Designing an antibody Fv against a bacterial DUF6306 protein

A lysine on a short loop between two helices is the landmark of this site, and both antibody chains reach toward it. The target is a bacterial DUF6306 domain-containing protein, and the sequence used may be just one domain of it. All structures and binding outcomes here come from computation, not measurement.

Target sequence: MIRMSDENVARLNELLMAERAGVEVGAALKKNVPKGFFRNHLTKIEADEAVSCAVLERGVRALGGVPVAGQNDFAEKVMALPTLVERLDLLARGQAWVVKRIDVLLAEPLAEETMSELQEMRKEHVENIDWCNEQVAELRAEG

Starting Fv: VH: QVQLVQSGAEVKKPGASVKVSCKASGYTFTHYNIVWVRQAPGQGLEWMGDLDPYEGEKFYSENFKGRVTMTRDTSTSTVYMELSSLRSEDTAVYYCARLPYSMLAFDHWGQGTLVTVSS VL: DIQMTQSPSSLSASVGDRVTITCQASQDIDYKLSWYQQKPGKAPKLLIYYADNLYDGVPSRFSGSGSGQDYTLTISSLQPEDFATYYCLQIDDDADTFGQGTKLEIK

Backbone model:
Amino acid sequence: MIRMSDENVARLNELLMAERAGVEVGAALKKNVPKGFFRNHLTKIEADEAVSCAVLERGVRALGGVPVAGQNDFAEKVMALPTLVERLDLLARGQAWVVKRIDVLLAEPLAEETMSELQEMRKEHVENIDWCNEQVAELRAEG
Amino acid sequence: QVQLVQSGAEVKKPGASVKVSCKASGYTFTHYNIVWVRQAPGQGLEWMGDLDPYEGEKFYSENFKGRVTMTRDTSTSTVYMELSSLRSEDTAVYYCARLPYSMLAFDHWGQGTLVTVSS
Amino acid sequence: DIQMTQSPSSLSASVGDRVTITCQASQDIDYKLSWYQQKPGKAPKLLIYYADNLYDGVPSRFSGSGSGQDYTLTISSLQPEDFATYYCLQIDDDADTFGQGTKLEIK
């Protein structure tokens, strides 16, 4: 008999692999930009993605699952793009992909603590999407 | 047509201060760090510091040990560098330059400002 | 701070010669090196960024190479207008560091 908790463990582990790739993207992007406000926000994105990894690991364990190892291919895809503008645009789209999956999970009967942590994770992702989109728009307008 | 236009040459006595301006045009001022570099007569280039005009964050060279202050005015797209307690060895051409977010290089430079410190 | 050692400090060459200038960093700088040309009485001009990317508008006779601690600027066929002083630059979290410069004289 299949349980909805097995399906939700798979969903959380899928996000965990994506968020680990996101940490790698943040780390790679920030070391190739000057110090200042722009790098500081990339550092915040990296840190938020790392916190998300911890949230997702706890969520998997709360359902009796085992956190999966590794990451998906998102970091490779981002870093294959030639420009910072394209890389930031893809990062924002990847974070939007995560927000959609969080919304699926927030409709599920998860532990109250897991629900609360996913809501905060969602908020952080939305804030970082908005920032990335603002920078992409500004950089494209300058040519 | 990115341009960085600096204020004119200055002659100062030892112990005085000098404030050099760098007015930016042709791009979004707040999106590019401005760096200051100096060059004493017959010498190489020496980095003095950076200013990030977005929130005014500053990064100074240790070699100037609190003698340098950088500020900006976003309403006029202008960065200022002030060097205090001037000495004869501070005689140099002072340059501002632009440091884009998308590269680790100084892509546009001001014309330079000669500061002469003599008794 | 990272130290940048540029070689040679000066050289003379003829029009049409291939010229190389080297820069050595005191530690690995991971391609974060740029090259500048400066003519007397003028501001420096960017030639190469990220070790080997030619800046827009710079003639194709200029090229950069290297990795780790060792980087090279090459002028493949020297022109009279290439008389100048050349500088490398590295940028890191602590400081930006120029090489001491290479004065290129045309015979």

HC and LC mark the antibody's heavy and light chains, and residues without either label belong to the target. Numbering is sequential along each chain and follows no antibody scheme. The lysine is Lys35, in the loop from Val33 to Gly36. Lys31 and Asn32 precede the loop, Phe37 to Asn40 follow it, and Glu138, Leu139 and Glu142 lie alongside on the C-terminal helix. Each step mutates the baseline, the best design so far, and is compared with it.

Step 1. HC Tyr27→Val in CDR-H1 is paired with HC Phe59→Ile in CDR-H2. The tyrosine only grazes Glu142, while the phenylalanine lies against Lys35 and Gly36. The pair ranks worse and is dropped. No reliable pose emerges, so there are no new contacts to read. A flat ring may cover the glycine better than a branched chain does, but either mutation could be responsible.

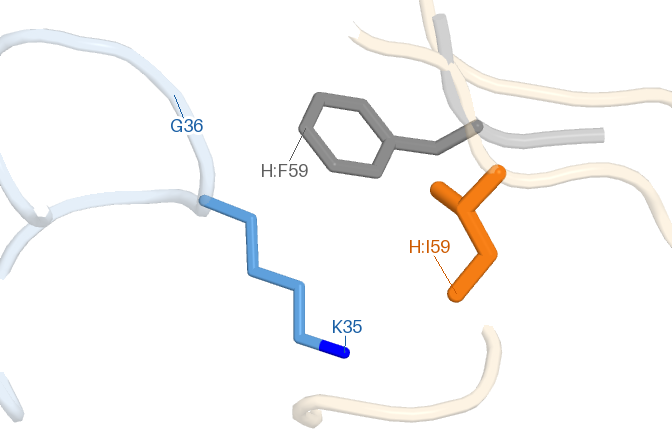
HC Phe59→Ile beside target Lys35 and Gly36, with the old side chain gray, the new one orange and target residues blue. Dashes in these pictures mark polar contacts in a single prediction; the discussion ignores those that don't recur across predictions.

Step 2. LC Lys32→Phe replaces a CDR-L1 residue that hydrogen-bonds to the backbone of target Lys31. It ranks worse, and the baseline stands. The binding mode becomes uncertain, but the chemistry offers a likely reason: phenylalanine has no side-chain donor for a carbonyl exposed near the end of a helix.

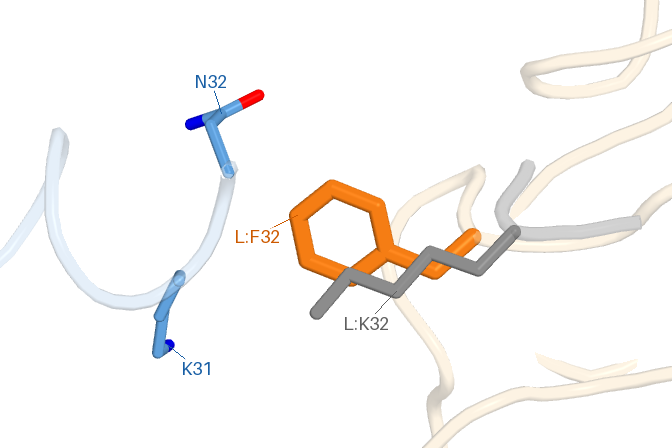
LC Lys32→Phe with target Lys31 and Asn32.

Step 3. HC Asp50→Asn alters a CDR-H2 residue at the fringe of Lys35, and HC Leu104→Phe enlarges the CDR-H3 side chain resting on Asn32, Val33 and Pro34. The ranking is essentially unchanged, so neither is kept. HC Asn50 now meets Lys35, and HC Phe104 covers the same stretch as the leucine. Elsewhere, HC His31 gains Phe38 and Gln135 and HC Asp52 bonds to Asn40, while HC Tyr32 and HC Phe59 lose contact. The gains and losses may simply cancel.

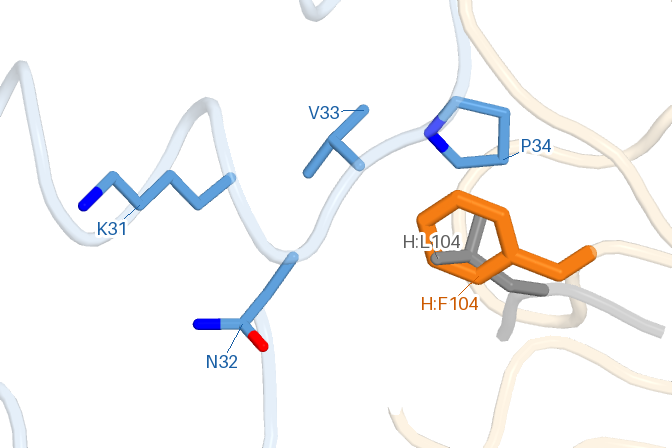
HC Leu104→Phe with target Lys31, Asn32, Val33 and Pro34.

Step 4. HC Glu57→Leu changes the CDR-H2 residue that hydrogen-bonds to Asn40, and HC Pro100→Asp changes a CDR-H3 residue that just brushes Pro34. This design ranks far worse and is discarded. It cannot be placed on the target with confidence. Leucine cannot make the hydrogen bond, and losing proline may loosen CDR-H3, but the two effects cannot be separated.

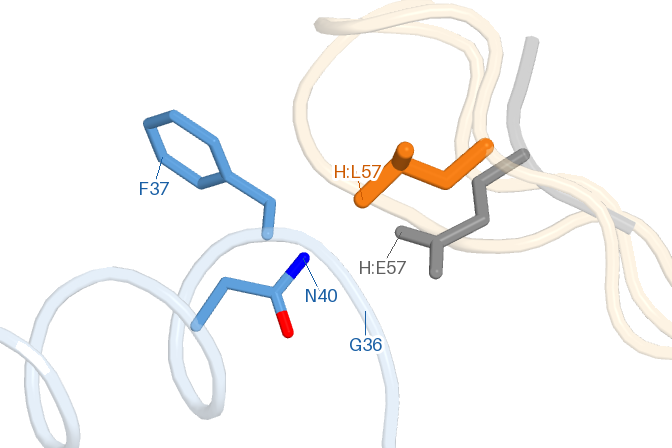
HC Glu57→Leu with target Gly36, Phe37 and Asn40.

Step 5. HC Pro100→Ile comes with LC Asp96→Leu in CDR-L3. The old residues make only glancing contact, with Pro34 and Lys35 respectively. The result ranks far worse, leaving the starting design in place. Again there is no dependable pose. Both designs lacking HC Pro100 fare badly, which hints that it shapes the loop, although neither tests it alone. Replacing an acid near Lys35 with a hydrocarbon could also be costly.

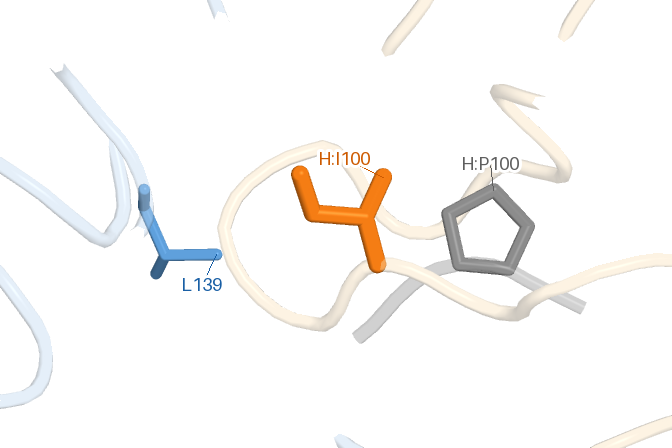
HC Pro100→Ile with target Leu139.

Step 6. HC Ser102→Glu lengthens a CDR-H3 side chain that scarcely reaches Leu84, at the start of another target helix. The mutant ranks far better and becomes the baseline. The glutamate lies against Leu84 and hydrogen-bonds to its backbone. HC Tyr101 now touches Leu84 too, and HC Asp52 settles against Phe37. The first turn of a helix exposes backbone NH groups and carries partial positive charge, so a carboxylate long enough to get there is probably a natural partner.

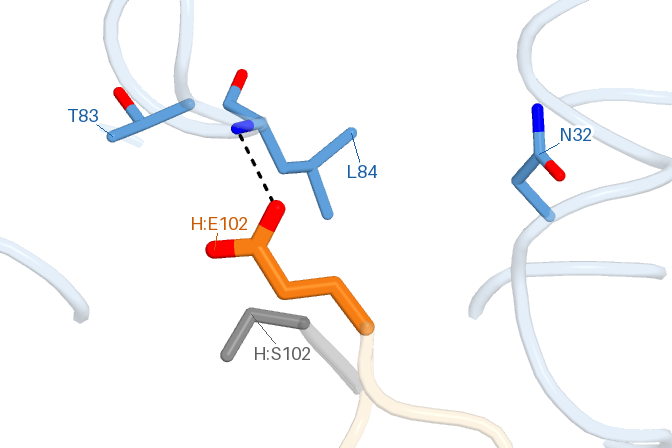
HC Ser102→Glu with target Asn32, Thr83 and Leu84.

Step 7. HC Tyr32→His in CDR-H1 is combined with HC Leu104→Met. In the baseline, the tyrosine contacts and hydrogen-bonds to Glu142, and the leucine rests on Asn32 and Pro34. Together they rank better, and both are carried forward. HC His32 keeps the bond to Glu142, though HC Thr28 loses one, and HC Met104 takes in Val33 as well as Asn32 and Pro34. Flexible methionine may follow this stretch more closely, but the histidine could equally account for the gain.

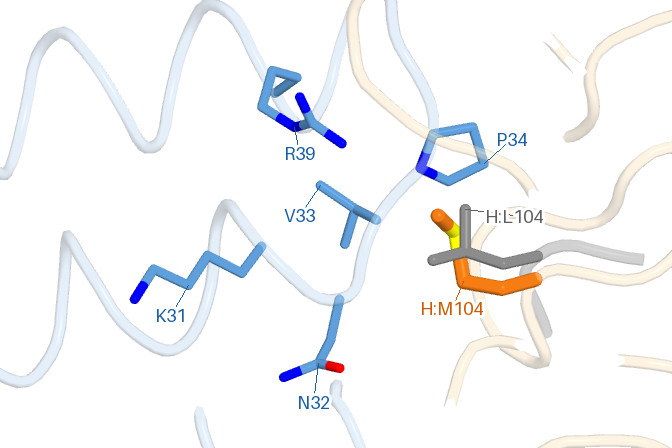
HC Leu104→Met with target Lys31, Asn32, Val33, Pro34 and Arg39.

Step 8. HC Glu102→Arg reverses the charge of the residue bonded to the Leu84 backbone. LC Tyr50→Glu, in CDR-L2, replaces a residue that hydrogen-bonds to both the backbone and side chain of Asn32. The design ranks far worse and is set aside. The arginine leaves Leu84 and only skims Asn32 and Pro34, while LC Glu50 touches Asn32 without bonding to it. A salt bridge that LC Asp96 makes to Lys35 in the baseline also disappears. A positive side chain should suit the start of a helix poorly, though the lost tyrosine bonds may matter as well.

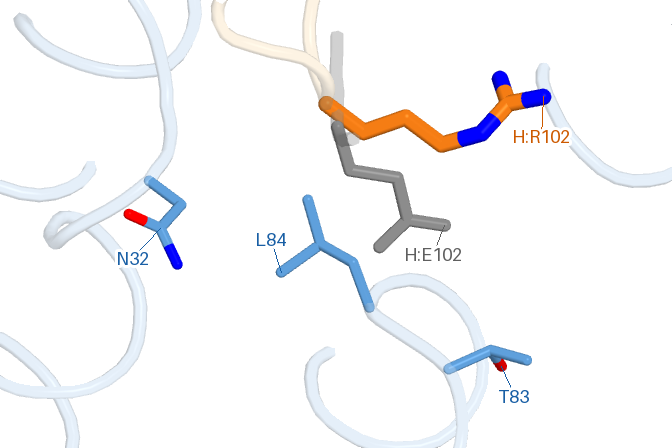
HC Glu102→Arg with target Asn32, Thr83 and Leu84.

Step 9. HC His31→Ile in CDR-H1 accompanies HC Glu102→Gln. The histidine hydrogen-bonds to Glu138 and Glu142 and leans on Glu138 and Leu139, while the glutamate holds the Leu84 backbone. This combination ranks worse and is not kept. HC Ile31 touches only Glu142, HC His32 loses its bond to that residue, and HC Gln102 finds no stable partner. Glutamine is about as long as glutamate, which suggests that charge helps secure the Leu84 contact, but the losses in CDR-H1 cloud the comparison.

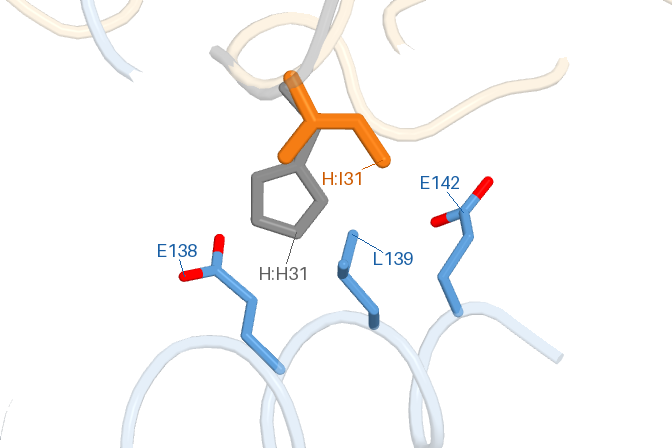
HC His31→Ile with target Glu138, Leu139 and Glu142.

Step 10. HC Asp50→Glu and HC Phe59→Asp both border Lys35. The aspartate now forms a salt bridge with it, and the phenylalanine covers it along with Gly36. The double mutant ranks worse, so the baseline holds. HC Asp59 takes over the salt bridge, while HC Glu50 is left with only faint contact to Pro34 and Lys35. HC Asp52 and HC Glu55 both lose Phe37. The bridge has merely moved, apparently at the expense of the ring's packing and the fit of CDR-H2.

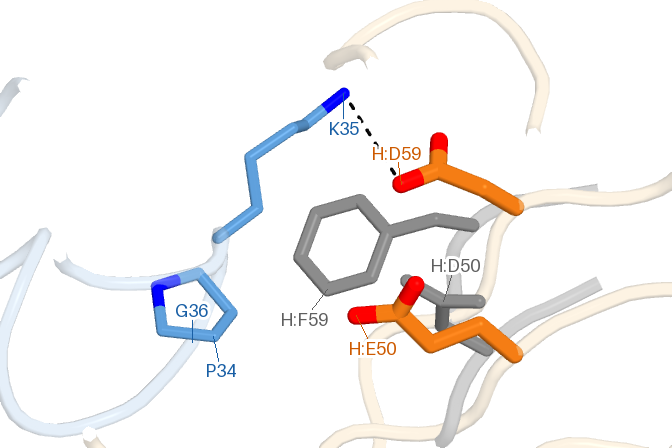
HC Phe59→Asp and HC Asp50→Glu with target Pro34, Lys35 and Gly36.

Step 11. LC Asp93→Arg reverses the charge of a CDR-L3 residue that forms a salt bridge with Arg39. The ranking hardly moves, and the aspartate stays. The new arginine has no bridge and only grazes Lys35. The original ion pair may be worth little, as is common where water competes for both charges.

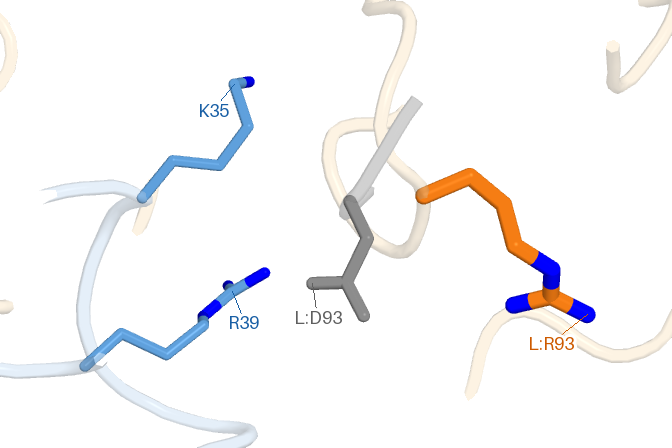
LC Asp93→Arg with target Lys35 and Arg39.

Step 12. LC Asp93→Tyr puts an aromatic ring in place of the same partner of Arg39. It ranks level with the baseline and is not adopted. The tyrosine makes only marginal contact with Lys35. The position seems to have room for a large side chain but little for it to grip.

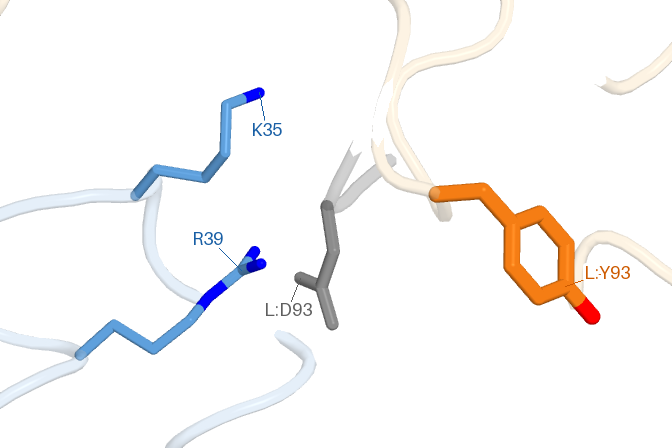
LC Asp93→Tyr with target Lys35 and Arg39.

Step 13. HC Asp50→Met and LC Asp93→Gln neutralize acids that pair with Lys35 and Arg39, respectively. The design ranks about the same, and the baseline is retained. HC Met50 lies against Lys35, and the backbones of LC Gln93 and LC Asp94 hydrogen-bond to it. Meanwhile LC Asp92 loses its backbone bond and LC Asp96 its salt bridge. Lys35 appears to accept different arrangements of partners, with packing and backbone bonds standing in for ion pairs.

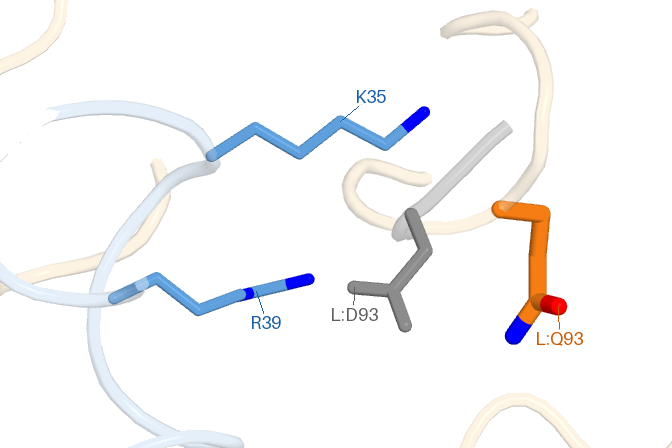
LC Asp93→Gln with target Lys35 and Arg39.

Step 14. HC Met104→Pro changes the residue spanning Asn32, Val33 and Pro34, and LC Asp96→Glu lengthens an acid bridged to Lys35. The pair ranks far worse and is dropped. LC Glu96 preserves the bridge, but the proline hardly reaches Asn32 or Pro34 and misses Val33. That makes proline the likelier cause, since it is short and constrains the CDR-H3 backbone, although it is not tested alone.

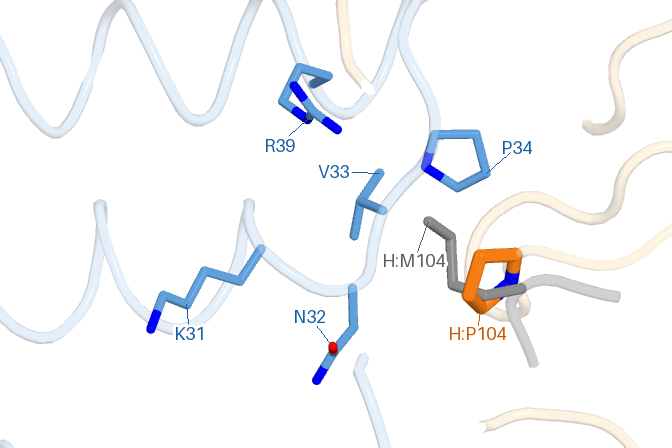
HC Met104→Pro with target Lys31, Asn32, Val33, Pro34 and Arg39.

Step 15. HC Tyr101→Met replaces the CDR-H3 ring that sits against Phe38, Leu84 and Leu139. On its own this mutation ranks far worse, and the tyrosine is kept. Methionine retains Phe38 and Leu139 and picks up Phe37, but loses Leu84. HC His31 also shifts, giving up Leu139 and its bond to Glu138. A broad, rigid ring probably fills this hydrophobic meeting point of helices in a way a slender chain cannot.

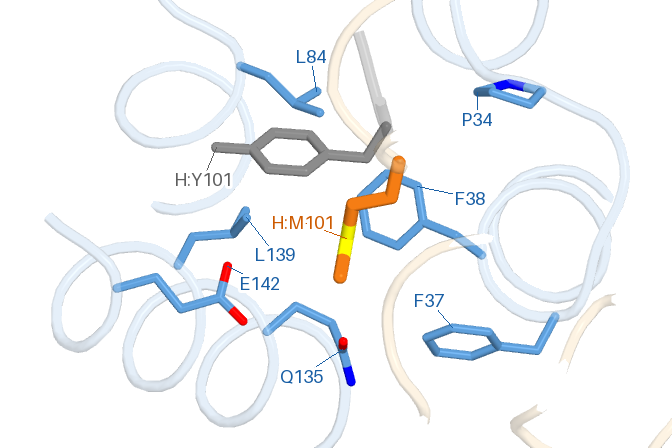
HC Tyr101→Met with target Pro34, Phe37, Phe38, Leu84, Gln135, Leu139 and Glu142.

Step 16. HC His31→Leu is paired with HC Tyr54→Lys in CDR-H2. The histidine bonds to Glu138 and Glu142 and touches Leu139, while the tyrosine rests on Phe37. The design ranks better and becomes the baseline. HC Leu31 nestles against Phe38, Leu139 and Glu142, and HC Thr28 regains a hydrogen bond to Glu142. HC Lys54 keeps the Phe37 contact and adds a salt bridge to Glu138. The two may be complementary, with lysine taking over the acid as leucine covers the hydrophobic surface that isoleucine missed in step 9. Neither can be credited alone.

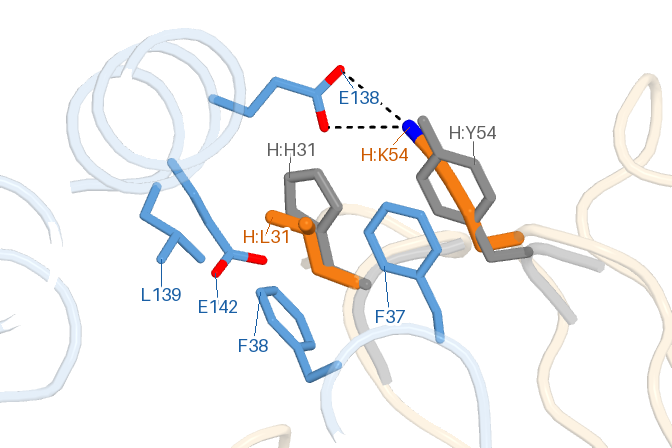
HC His31→Leu and HC Tyr54→Lys with target Phe37, Phe38, Glu138, Leu139 and Glu142.

The design from step 16 is the best overall. It ranks far better than the start, and its interface is predicted with confidence. It carries HC His31→Leu, Tyr32→His, Tyr54→Lys, Ser102→Glu and Leu104→Met, with the LC unchanged.

Final Fv: VH: QVQLVQSGAEVKKPGASVKVSCKASGYTFTLHNIVWVRQAPGQGLEWMGDLDPKEGEKFYSENFKGRVTMTRDTSTSTVYMELSSLRSEDTAVYYCARLPYEMMAFDHWGQGTLVTVSS VL: DIQMTQSPSSLSASVGDRVTITCQASQDIDYKLSWYQQKPGKAPKLLIYYADNLYDGVPSRFSGSGSGQDYTLTISSLQPEDFATYYCLQIDDDADTFGQGTKLEIK

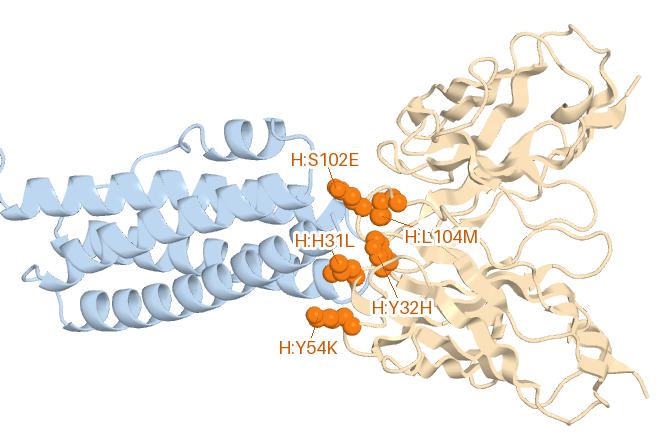
The final complex, with the target pale blue, the binder pale orange and side chains that differ from the start as orange spheres.

The predictions favor a binder that surrounds the Lys35 loop and extends onto the neighboring helices. The clearest preferences, each shown by a single mutation, are glutamate at HC 102 for the Leu84 backbone, tyrosine at HC 101 for Phe38, Leu84 and Leu139, and lysine at LC 32 for the Lys31 backbone. Paired mutations support a sizeable hydrophobic residue at HC 104, best as methionine alongside HC His32, and HC Leu31 together with HC Lys54 against the C-terminal helix and Phe37. Around Lys35, the favored design keeps the ring of HC Phe59 and the acid of LC Asp96, whereas LC 93, and apparently HC 50, tolerate varied side chains.

The predictions argue against removing the charge at HC 102, the ring at HC 101 or the donor at LC 32. Less certainly, they disfavor proline at HC 104 and replacing HC Pro100, HC Glu57 or LC Tyr50. A salt bridge alone is a poor guide here, since the one to Arg39 can go with no evident cost in predicted binding.